The target is a GNAT family N-acetyltransferase from Maribacter.

Target sequence: MWPDFPMDFVKLKNDSDGKHFGIFTNEKIVSCISVFIAGDSAQFRKLATQPEYQRKGYAALLIKHVIHICFQMQVKRIWCNARIDKTHFYENFGMTKTNEFFTKADLEFVVMERIL

Starting minibinder: SDDDVALVEIRLKRDPRSGAAVLEVDLDGSERAARAARAIVRSAVRRGLRVRLHFRRDSREVLALIDTLRRQYSVRVDFNEEDGSVTVVVERR

The two are predicted to dock like this:
Amino acid sequence: MWPDFPMDFVKLKNDSDGKHFGIFTNEKIVSCISVFIAGDSAQFRKLATQPEYQRKGYAALLIKHVIHICFQMQVKRIWCNARIDKTHFYENFGMTKTNEFFTKADLEFVVMERIL
Amino acid sequence: SDDDVALVEIRLKRDPRSGAAVLEVDLDGSERAARAARAIVRSAVRRGLRVRLHFRRDSREVLALIDTLRRQYSVRVDFNEEDGSVTVVVERR
């Protein structure tokens, strides 16, 4: 089971510099995302949804909210490190693959971005 | 059932004077936001954090939450009459 949402952010070095969003049902956090803004660019990271709450649109809700916030803050580019097998999910939000591919922990990733 | 969710923004800050960690939370004034706030307060204060809740508006639900929190915690409340927002600072007694 996931730990409590606030304490996850306290345990991670440098996470205090980002914006963190969570979705709660009753007293339980079910999905989260972090976004880090530097200049006119924003990276989102740590998008996660508890297994029993997946496929209910919570991750989409979080990404749409992050895009909205970034647009209001005059951010010009959002990006993330996406697993190759998940790129279609991010494409639903106007993100496109870049030429930046890499492997980490035997998984393949591509940088995906959206120009706002 | 699952349509009753609250979206919450959380920021961890440090008090520049004491270095103590403060969890800042932005919420609307809905019932679902008040329920989320209660859970966040319980978790964070148990771990020694001060919590600053910022509600976009006062509401019956926010006022009820404040009353509930005062039973268990030290609570300070600031109502902003200009924009209708409410700041609630919660810490261990």

Every structure and effect described here was predicted by a structural model, and none has been checked by experiment.

## Step 1: Ala6→Met + Leu7→Met + Arg42→Lys

In the binder's first strand, Ala6 made a backbone hydrogen bond with target Phe24, and Leu7 lay against target Leu61, Leu62 and His65. Arg42, in the binder's first helix, formed a salt bridge with target Glu27. Together, these swaps left predicted affinity about the same, so the starting design remained the current lead.

Met6 kept the backbone bond and leaned on Phe24, Met7 reached target Phe21, Ile23, Leu62 and His65, and Lys42 made no lasting contact. The flexible methionines seemed to fit, though gains and losses may have cancelled.

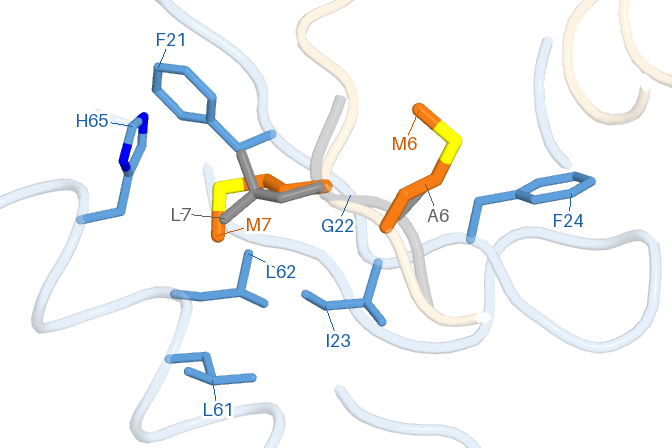
Leu7→Met and Ala6→Met near target Phe21, Phe24 and His65, with old side chains gray, new ones orange and target residues blue. Throughout, dashed lines are the polar contacts of just the one model drawn; a bond that most other predictions lack is treated as absent in the text.

## Step 2: Val5→Leu + Glu9→Pro + Leu49→Arg

On the binder's strand, Val5 rested on target Ile23, Thr25 and Tyr58, while Glu9 paired with target Lys19 and touched Phe21. The binder's loop residue Leu49 grazed target Met7. This variant was judged far less able to bind and was dropped.

The model could not place it reliably. Proline lacks a backbone NH and fits strands poorly, making it a suspect, but the swaps were not separated.

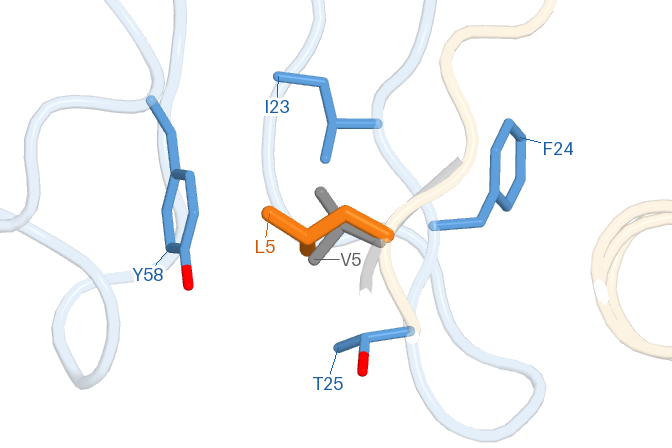
Val5→Leu beside target Ile23, Thr25 and Tyr58.

## Step 3: Arg11→Glu

Arg11, farther along the binder's first strand, had no stable contact with the target. Edited this way, the binder was expected to bind more strongly, and it became the current lead.

Glu11 lay against target Lys19 and formed a salt bridge with it. Reversing the charge probably gave that lysine a partner where it had had a positive neighbour.

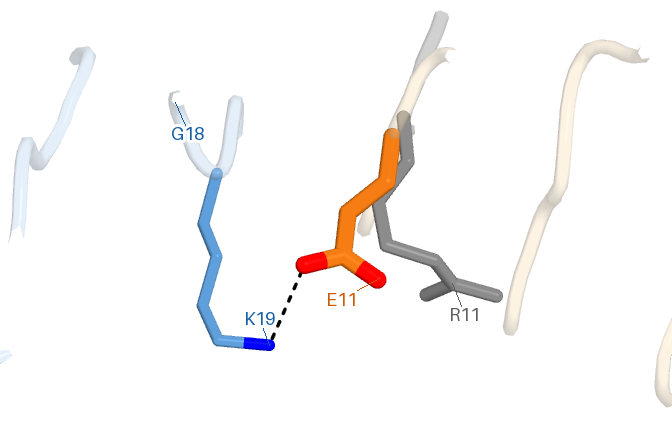
Arg11→Glu beside target Gly18 and Lys19.

## Step 4: Ala39→Val

Ala39, in the binder's first helix, sat against target Glu27. The computed effect of the swap was reduced target engagement, so alanine stayed.

Val39 touched the same glutamate, leaving the contacts no guide to the loss. Valine's branched side chain may simply have suited the helix less well.

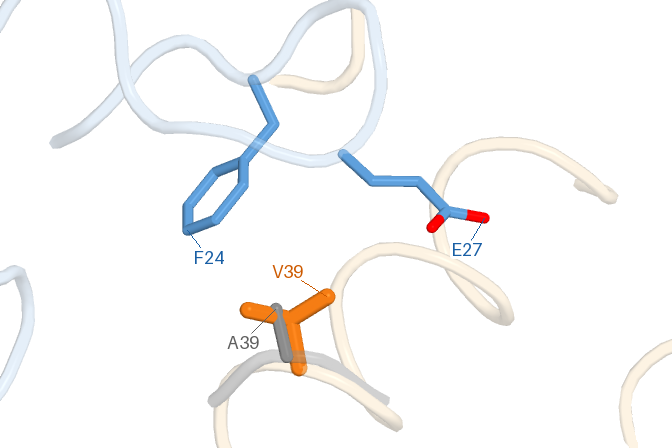
Ala39→Val near target Phe24 and Glu27.

## Step 5: Ala6→Phe

Back on the strand, binder Ala6 was hydrogen-bonded to the backbone of target Phe24. Once phenylalanine was introduced, the modelled interaction weakened sharply, and the swap was discarded.

Phe6 kept that bond and packed on Phe24, but binder Val5 lost target Ile23 and Thr25, and binder Ala39 lost target Glu27. A rigid ring probably pushed its neighbours aside, where the pliable methionine of step 1 could adapt.

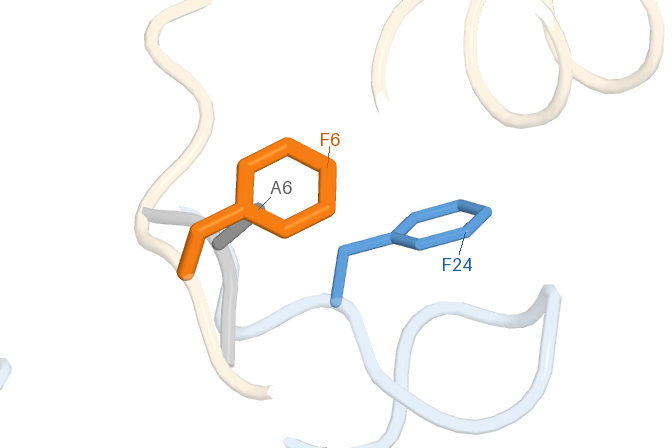
Ala6→Phe beside target Phe24.

## Step 6: Glu9→Trp

Binder Glu9 was bridging to target Lys19 and resting on Phe21. With tryptophan there, the binder likely ranked far below the current lead, which stood.

Trp9 touched target Phe21 and Ile69, but the salt bridge vanished and binder Val5 slipped off target Thr25. A bulky ring was apparently a poor substitute for a polar group beside the lysine.

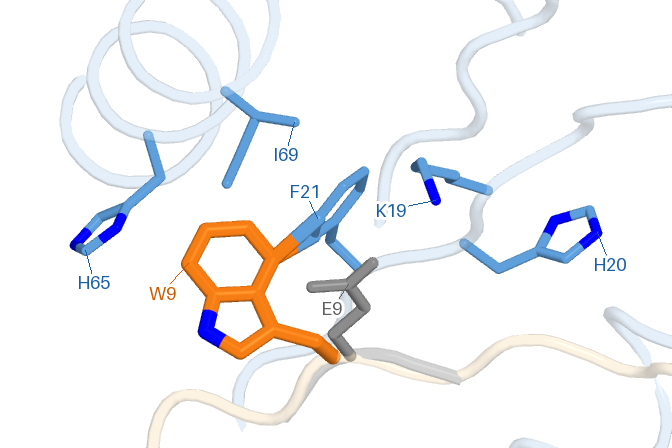
Glu9→Trp among target Lys19, Phe21, His65 and Ile69.

## Step 7: Ile10→Val

Ile10, on the binder's strand, packed against target Phe5 and Pro6 and made a backbone hydrogen bond with His20. The change increased predicted affinity, and Val10 was carried forward.

Valine kept all those contacts. Binder Arg14 gained a hydrogen bond to the backbone of target Leu12, while binder Glu11 stopped packing on target Lys19 but stayed paired with it. The slightly smaller side chain may have let the strand settle better.

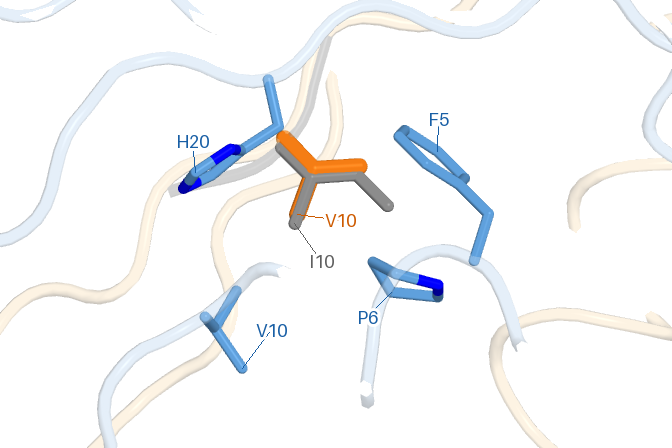
Ile10→Val among target Phe5, Pro6, Val10 and His20.

## Step 8: Asp2→Asn + Glu9→Ile + Leu12→Arg

Near the binder's N-terminus, Asp2 brushed target Tyr58. Binder Glu9 engaged target Lys19 and Phe21, and binder Leu12 lay on target Val10, Leu12 and Asp17. The variant was predicted to be less able to bind and was set aside.

It docked differently. Asn2 had no firm contact, Ile9 met target His65, and Arg12 formed a salt bridge with target Asp15 and hydrogen bonds to the backbones of Asp8 and His20. With the whole pose changed, no single swap could be blamed.

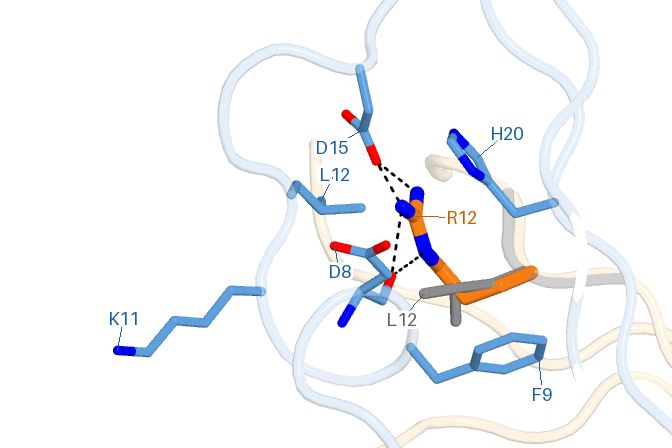
Leu12→Arg near target Asp8, Phe9, Asp15 and His20, with the old binder laid onto the new pose.

## Step 9: Asp2→Gly + Glu11→Lys + Leu23→Glu

Binder Asp2 only skimmed target Tyr58, Glu11 paired with target Lys19, and Leu23, in the binder's second strand, touched target Pro6. So edited, the binder was expected to bind less strongly, and the current lead was kept.

None of the new residues held on to the target, and binder Val10 left target Phe5 and Pro6 for Phe24. Restoring a positive charge at position 11 probably hurt, in line with step 3, though replacing a hydrophobic leucine with an acid may have mattered too.

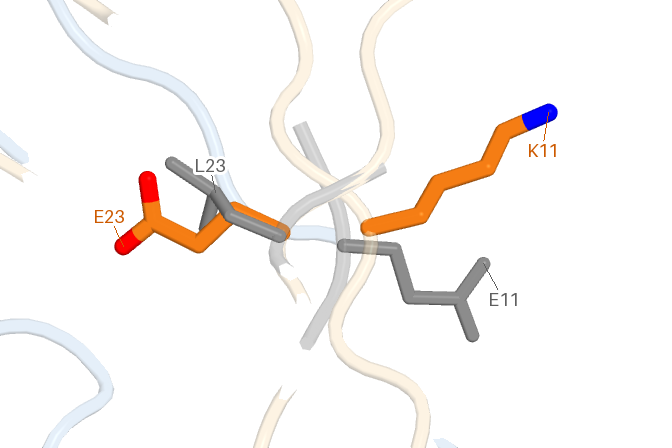
Leu23→Glu and Glu11→Lys, with the old binder laid onto the new pose and no target residue close enough to draw.

## Step 10: Asp4→Phe + Leu7→Ala + Arg47→Gln

The binder's loop residue Asp4 lightly touched target Phe24 and Thr25, and its Leu7 packed on target Leu61 and His65. Its helical Arg47 formed a salt bridge with the target's own Asp4 and rested on target Met7. The predicted effect on engagement was a steep drop, and nothing was kept.

No dependable pose emerged. Removing a hydrophobic contact and a charge pair at once may have been too much.

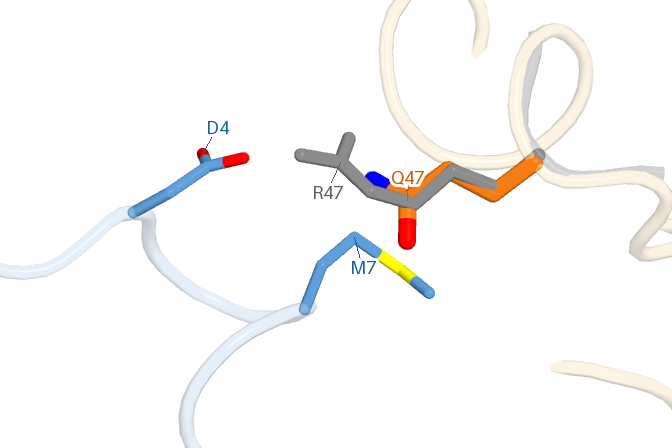
Arg47→Gln near target Asp4 and Met7, with the variant laid onto the earlier design's pose.

## Step 11: Glu9→Arg

Binder Glu9 still had its salt bridge with target Lys19 and its contact with Phe21. Once arginine went in, the computed interaction became much weaker, so glutamate remained.

Arg9 still touched Phe21, but put a positive charge close to Lys19. Repulsion in place of attraction was the likely cause.

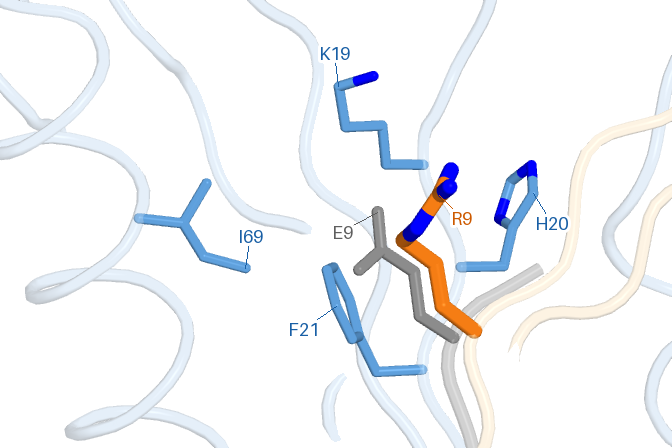
Glu9→Arg near target Lys19, Phe21 and Ile69.

## Step 12: Glu9→Gln + Val10→Ile + Arg42→Leu

Binder Glu9 contacted target Lys19 and Phe21, binder Val10 contacted target Phe5, Pro6 and His20, and binder Arg42 paired with target Glu27. With these swaps, the binder likely fell below the current lead, and they were dropped.

Gln9 retained only Phe21, Ile10 only the backbone bond to His20, and Leu42 nothing steady. Binder Ser43 also lost its hydrogen bond to target Asp4. Undoing step 7 probably contributed, but the lost salt bridges could have as well.

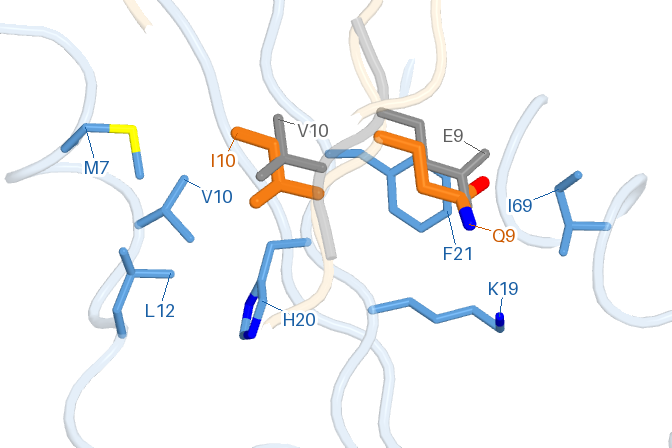
Val10→Ile and Glu9→Gln near target Val10, Lys19, His20 and Phe21.

## Step 13: Val8→Pro

In the middle of the binder's strand, Val8 made a backbone hydrogen bond with target Gly22 and packed on Phe24. The change greatly decreased predicted affinity and was rejected.

The model found no convincing complex. Proline cannot donate a backbone hydrogen bond, so it probably disrupted the pairing between the binder's strand and the target's.

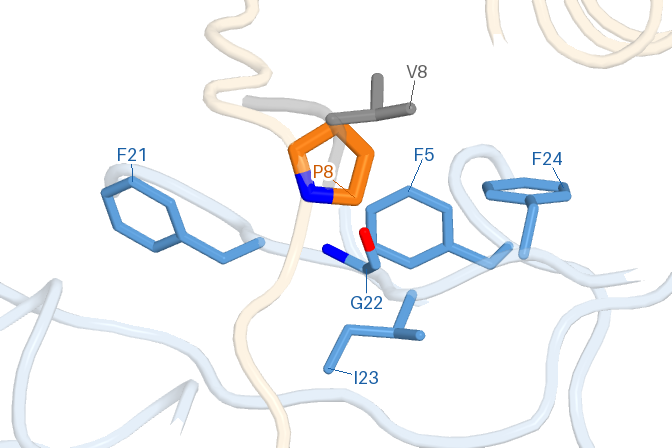
Val8→Pro near target Phe21, Gly22 and Phe24, with the variant laid onto the earlier design's pose.

## Step 14: Arg76→Thr

Arg76, in the binder's fourth strand, made no regular contact with the target. The variant was predicted to be about as able to bind, and the current lead was unchanged.

Thr76 made none either, as might be expected away from the interface.

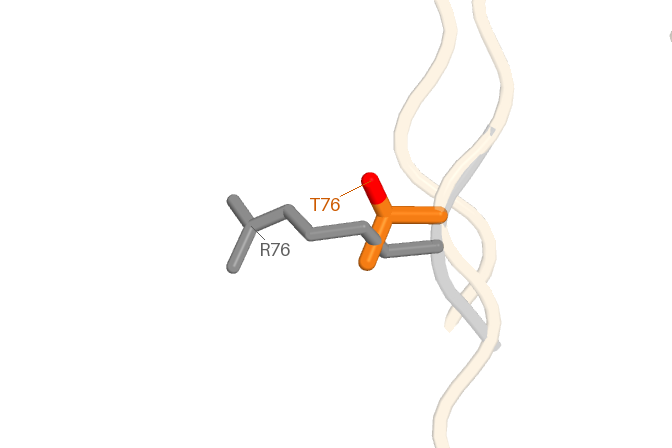
Arg76→Thr, with no target residue close enough to draw.

## Step 15: Leu7→Phe + Val8→Glu + Arg47→Leu

Binder Leu7 sat on target Leu61 and His65, binder Val8 on target Gly22 and Phe24, and binder Arg47 on target Asp4 and Met7. Edited this way, the binder was expected to bind far less strongly, and the variant was abandoned.

Its placement was too uncertain to read contacts from. Extra bulk at position 7, a charge against Phe24 and the missing partner for Asp4 were all plausible causes.

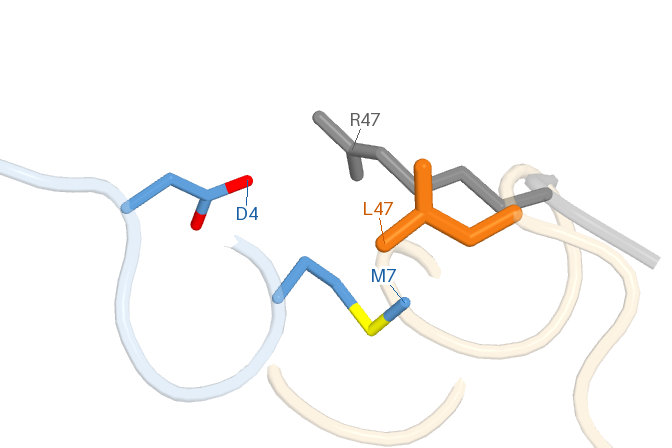
Arg47→Leu near target Asp4 and Met7, with the variant laid onto the earlier design's pose.

## Step 16: Val8→Asn

Binder Val8, again, combined a backbone bond to target Gly22 with packing on Phe24. Computed engagement was greatly reduced by this swap, so valine stayed.

No reliable pose was found. Unlike proline, asparagine keeps its backbone NH, which suggested that valine's hydrophobic, strand-favoring side chain mattered too.

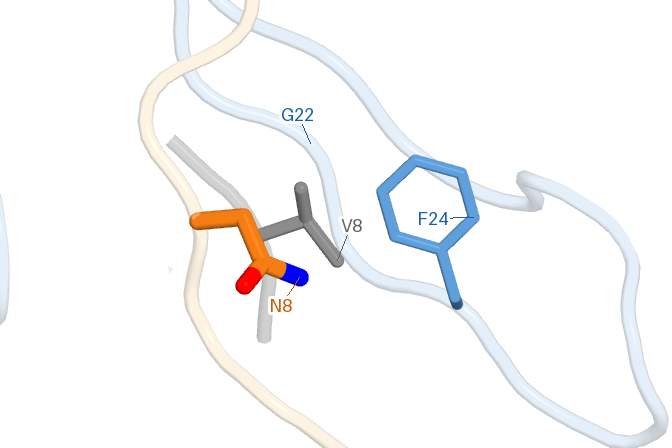
Val8→Asn beside target Gly22 and Phe24.

## Step 17: Glu9→Gln + Leu12→Arg + Asp28→Arg

Binder Glu9 engaged target Lys19 and Phe21, and binder Leu12 lay on target Val10, Leu12 and Asp17. Asp28, in a binder loop, had no settled contact. Once these swaps were introduced, the predicted interaction strengthened, and all three entered the current lead.

Gln9 kept Phe21 and gave up the salt bridge, while binder Glu11 still paired with Lys19. Arg12 packed on target Val10 and Leu12 and hydrogen-bonded to the backbone of Lys11. Arg28 stayed clear of the target. Binder Asp3 and Asp4 gained hydrogen bonds to target Asn26, as binder Val5 loosened its hold.

The new hydrogen bonds may explain the gain, but no swap could claim it alone: Gln9 and Arg12 had each appeared in a variant predicted to be weaker.

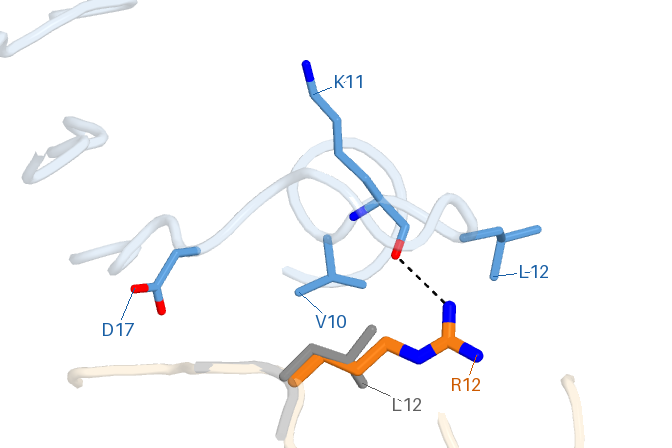
Leu12→Arg among target Val10, Lys11, Leu12 and Asp17.

## Step 18: Leu7→Ile

Binder Leu7 now rested on target His65. With isoleucine, the binder likely ranked far below the current lead, and leucine was retained.

Ile7 touched target Leu61 as well as His65, but binder Asp3 and Asp4 lost their bonds to target Asn26. Branching next to the backbone, which leucine and methionine lack, may have shifted this end of the strand.

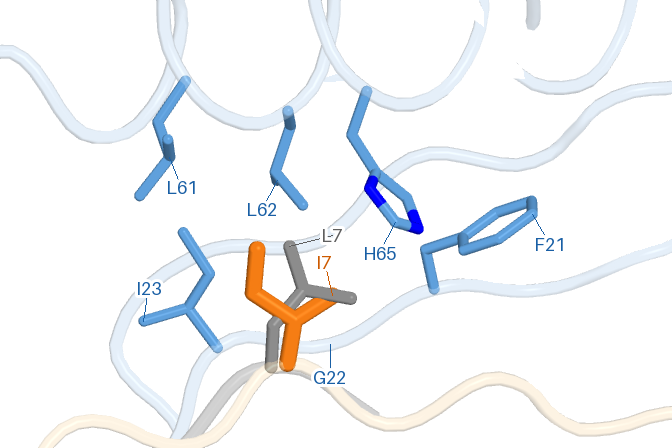
Leu7→Ile near target Phe21, Ile23, Leu61 and His65.

## Step 19: Val5→Ile + Arg17→Ala + Arg35→Pro

Binder Val5 was in only light contact with target Ile23, Phe24, Thr25 and Tyr58. The binder's loop residue Arg17 had no steady partner, and its helical Arg35 hydrogen-bonded to target Asn26. These changes hardly altered predicted affinity and were not adopted.

Ile5 packed on target Ile23 and Tyr58, Ala17 stayed free, and Pro35 touched target Asn26 and Glu27. Binder Arg38 gained a salt bridge with Glu27, but binder Asp3 and Asp4 let go of Asn26. The gains and losses appeared to balance.

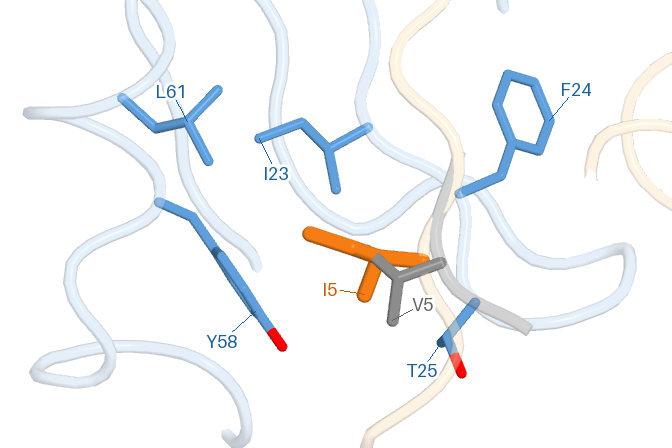
Val5→Ile near target Ile23, Thr25 and Tyr58.

## What this target wants

The best design came from step 17 and carried Glu9→Gln + Ile10→Val + Arg11→Glu + Leu12→Arg + Asp28→Arg. It was predicted to bind far better than the starting design, with a confidently modelled interface.

Final sequence: SDDDVALVQVERKRDPRSGAAVLEVDLRGSERAARAARAIVRSAVRRGLRVRLHFRRDSREVLALIDTLRRQYSVRVDFNEEDGSVTVVVERR

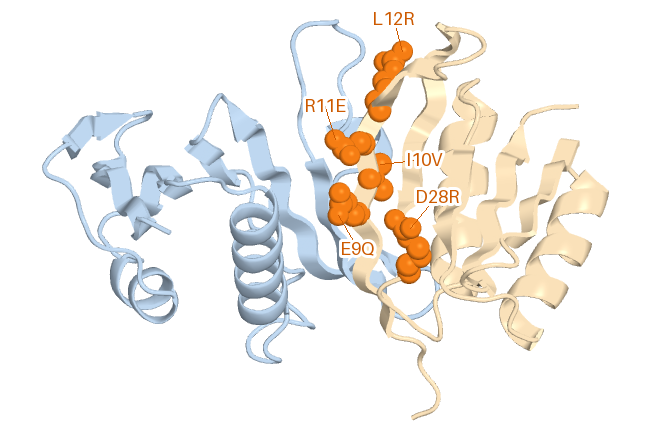
The final complex, with the target pale blue, the binder pale orange and side chains that differ from the start as orange spheres.

Above all, the predictions favored an intact binder strand, with Ala6, Val8 and Val10 bonded to the backbones of target Phe24, Gly22 and His20. Along it they favored close-fitting hydrophobic side chains: alanine at 6, leucine at 7 against target His65, valine at 8 against Phe24, and valine at 10 against Phe5 and Pro6. Methionine seemed tolerable at 6 and 7.

Near target Lys19, they favored glutamate at binder position 11 and glutamate or, in the final combination, glutamine at 9. In that combination, binder Arg12 held one end of the strand near target Lys11, while binder Asp3 and Asp4 held the other at target Asn26. The binder's helix added Ile40 on target Pro6 and Phe24, a small Ala39 against Glu27, and Ser43 and Arg47 as partners for target Asp4, though of these only Ala39 was varied alone.

The predictions argued against proline in the strand, a polar residue at 8, large rings at 6 or 9, branching next to the backbone at 7 or 39, and positive charge beside target Lys19.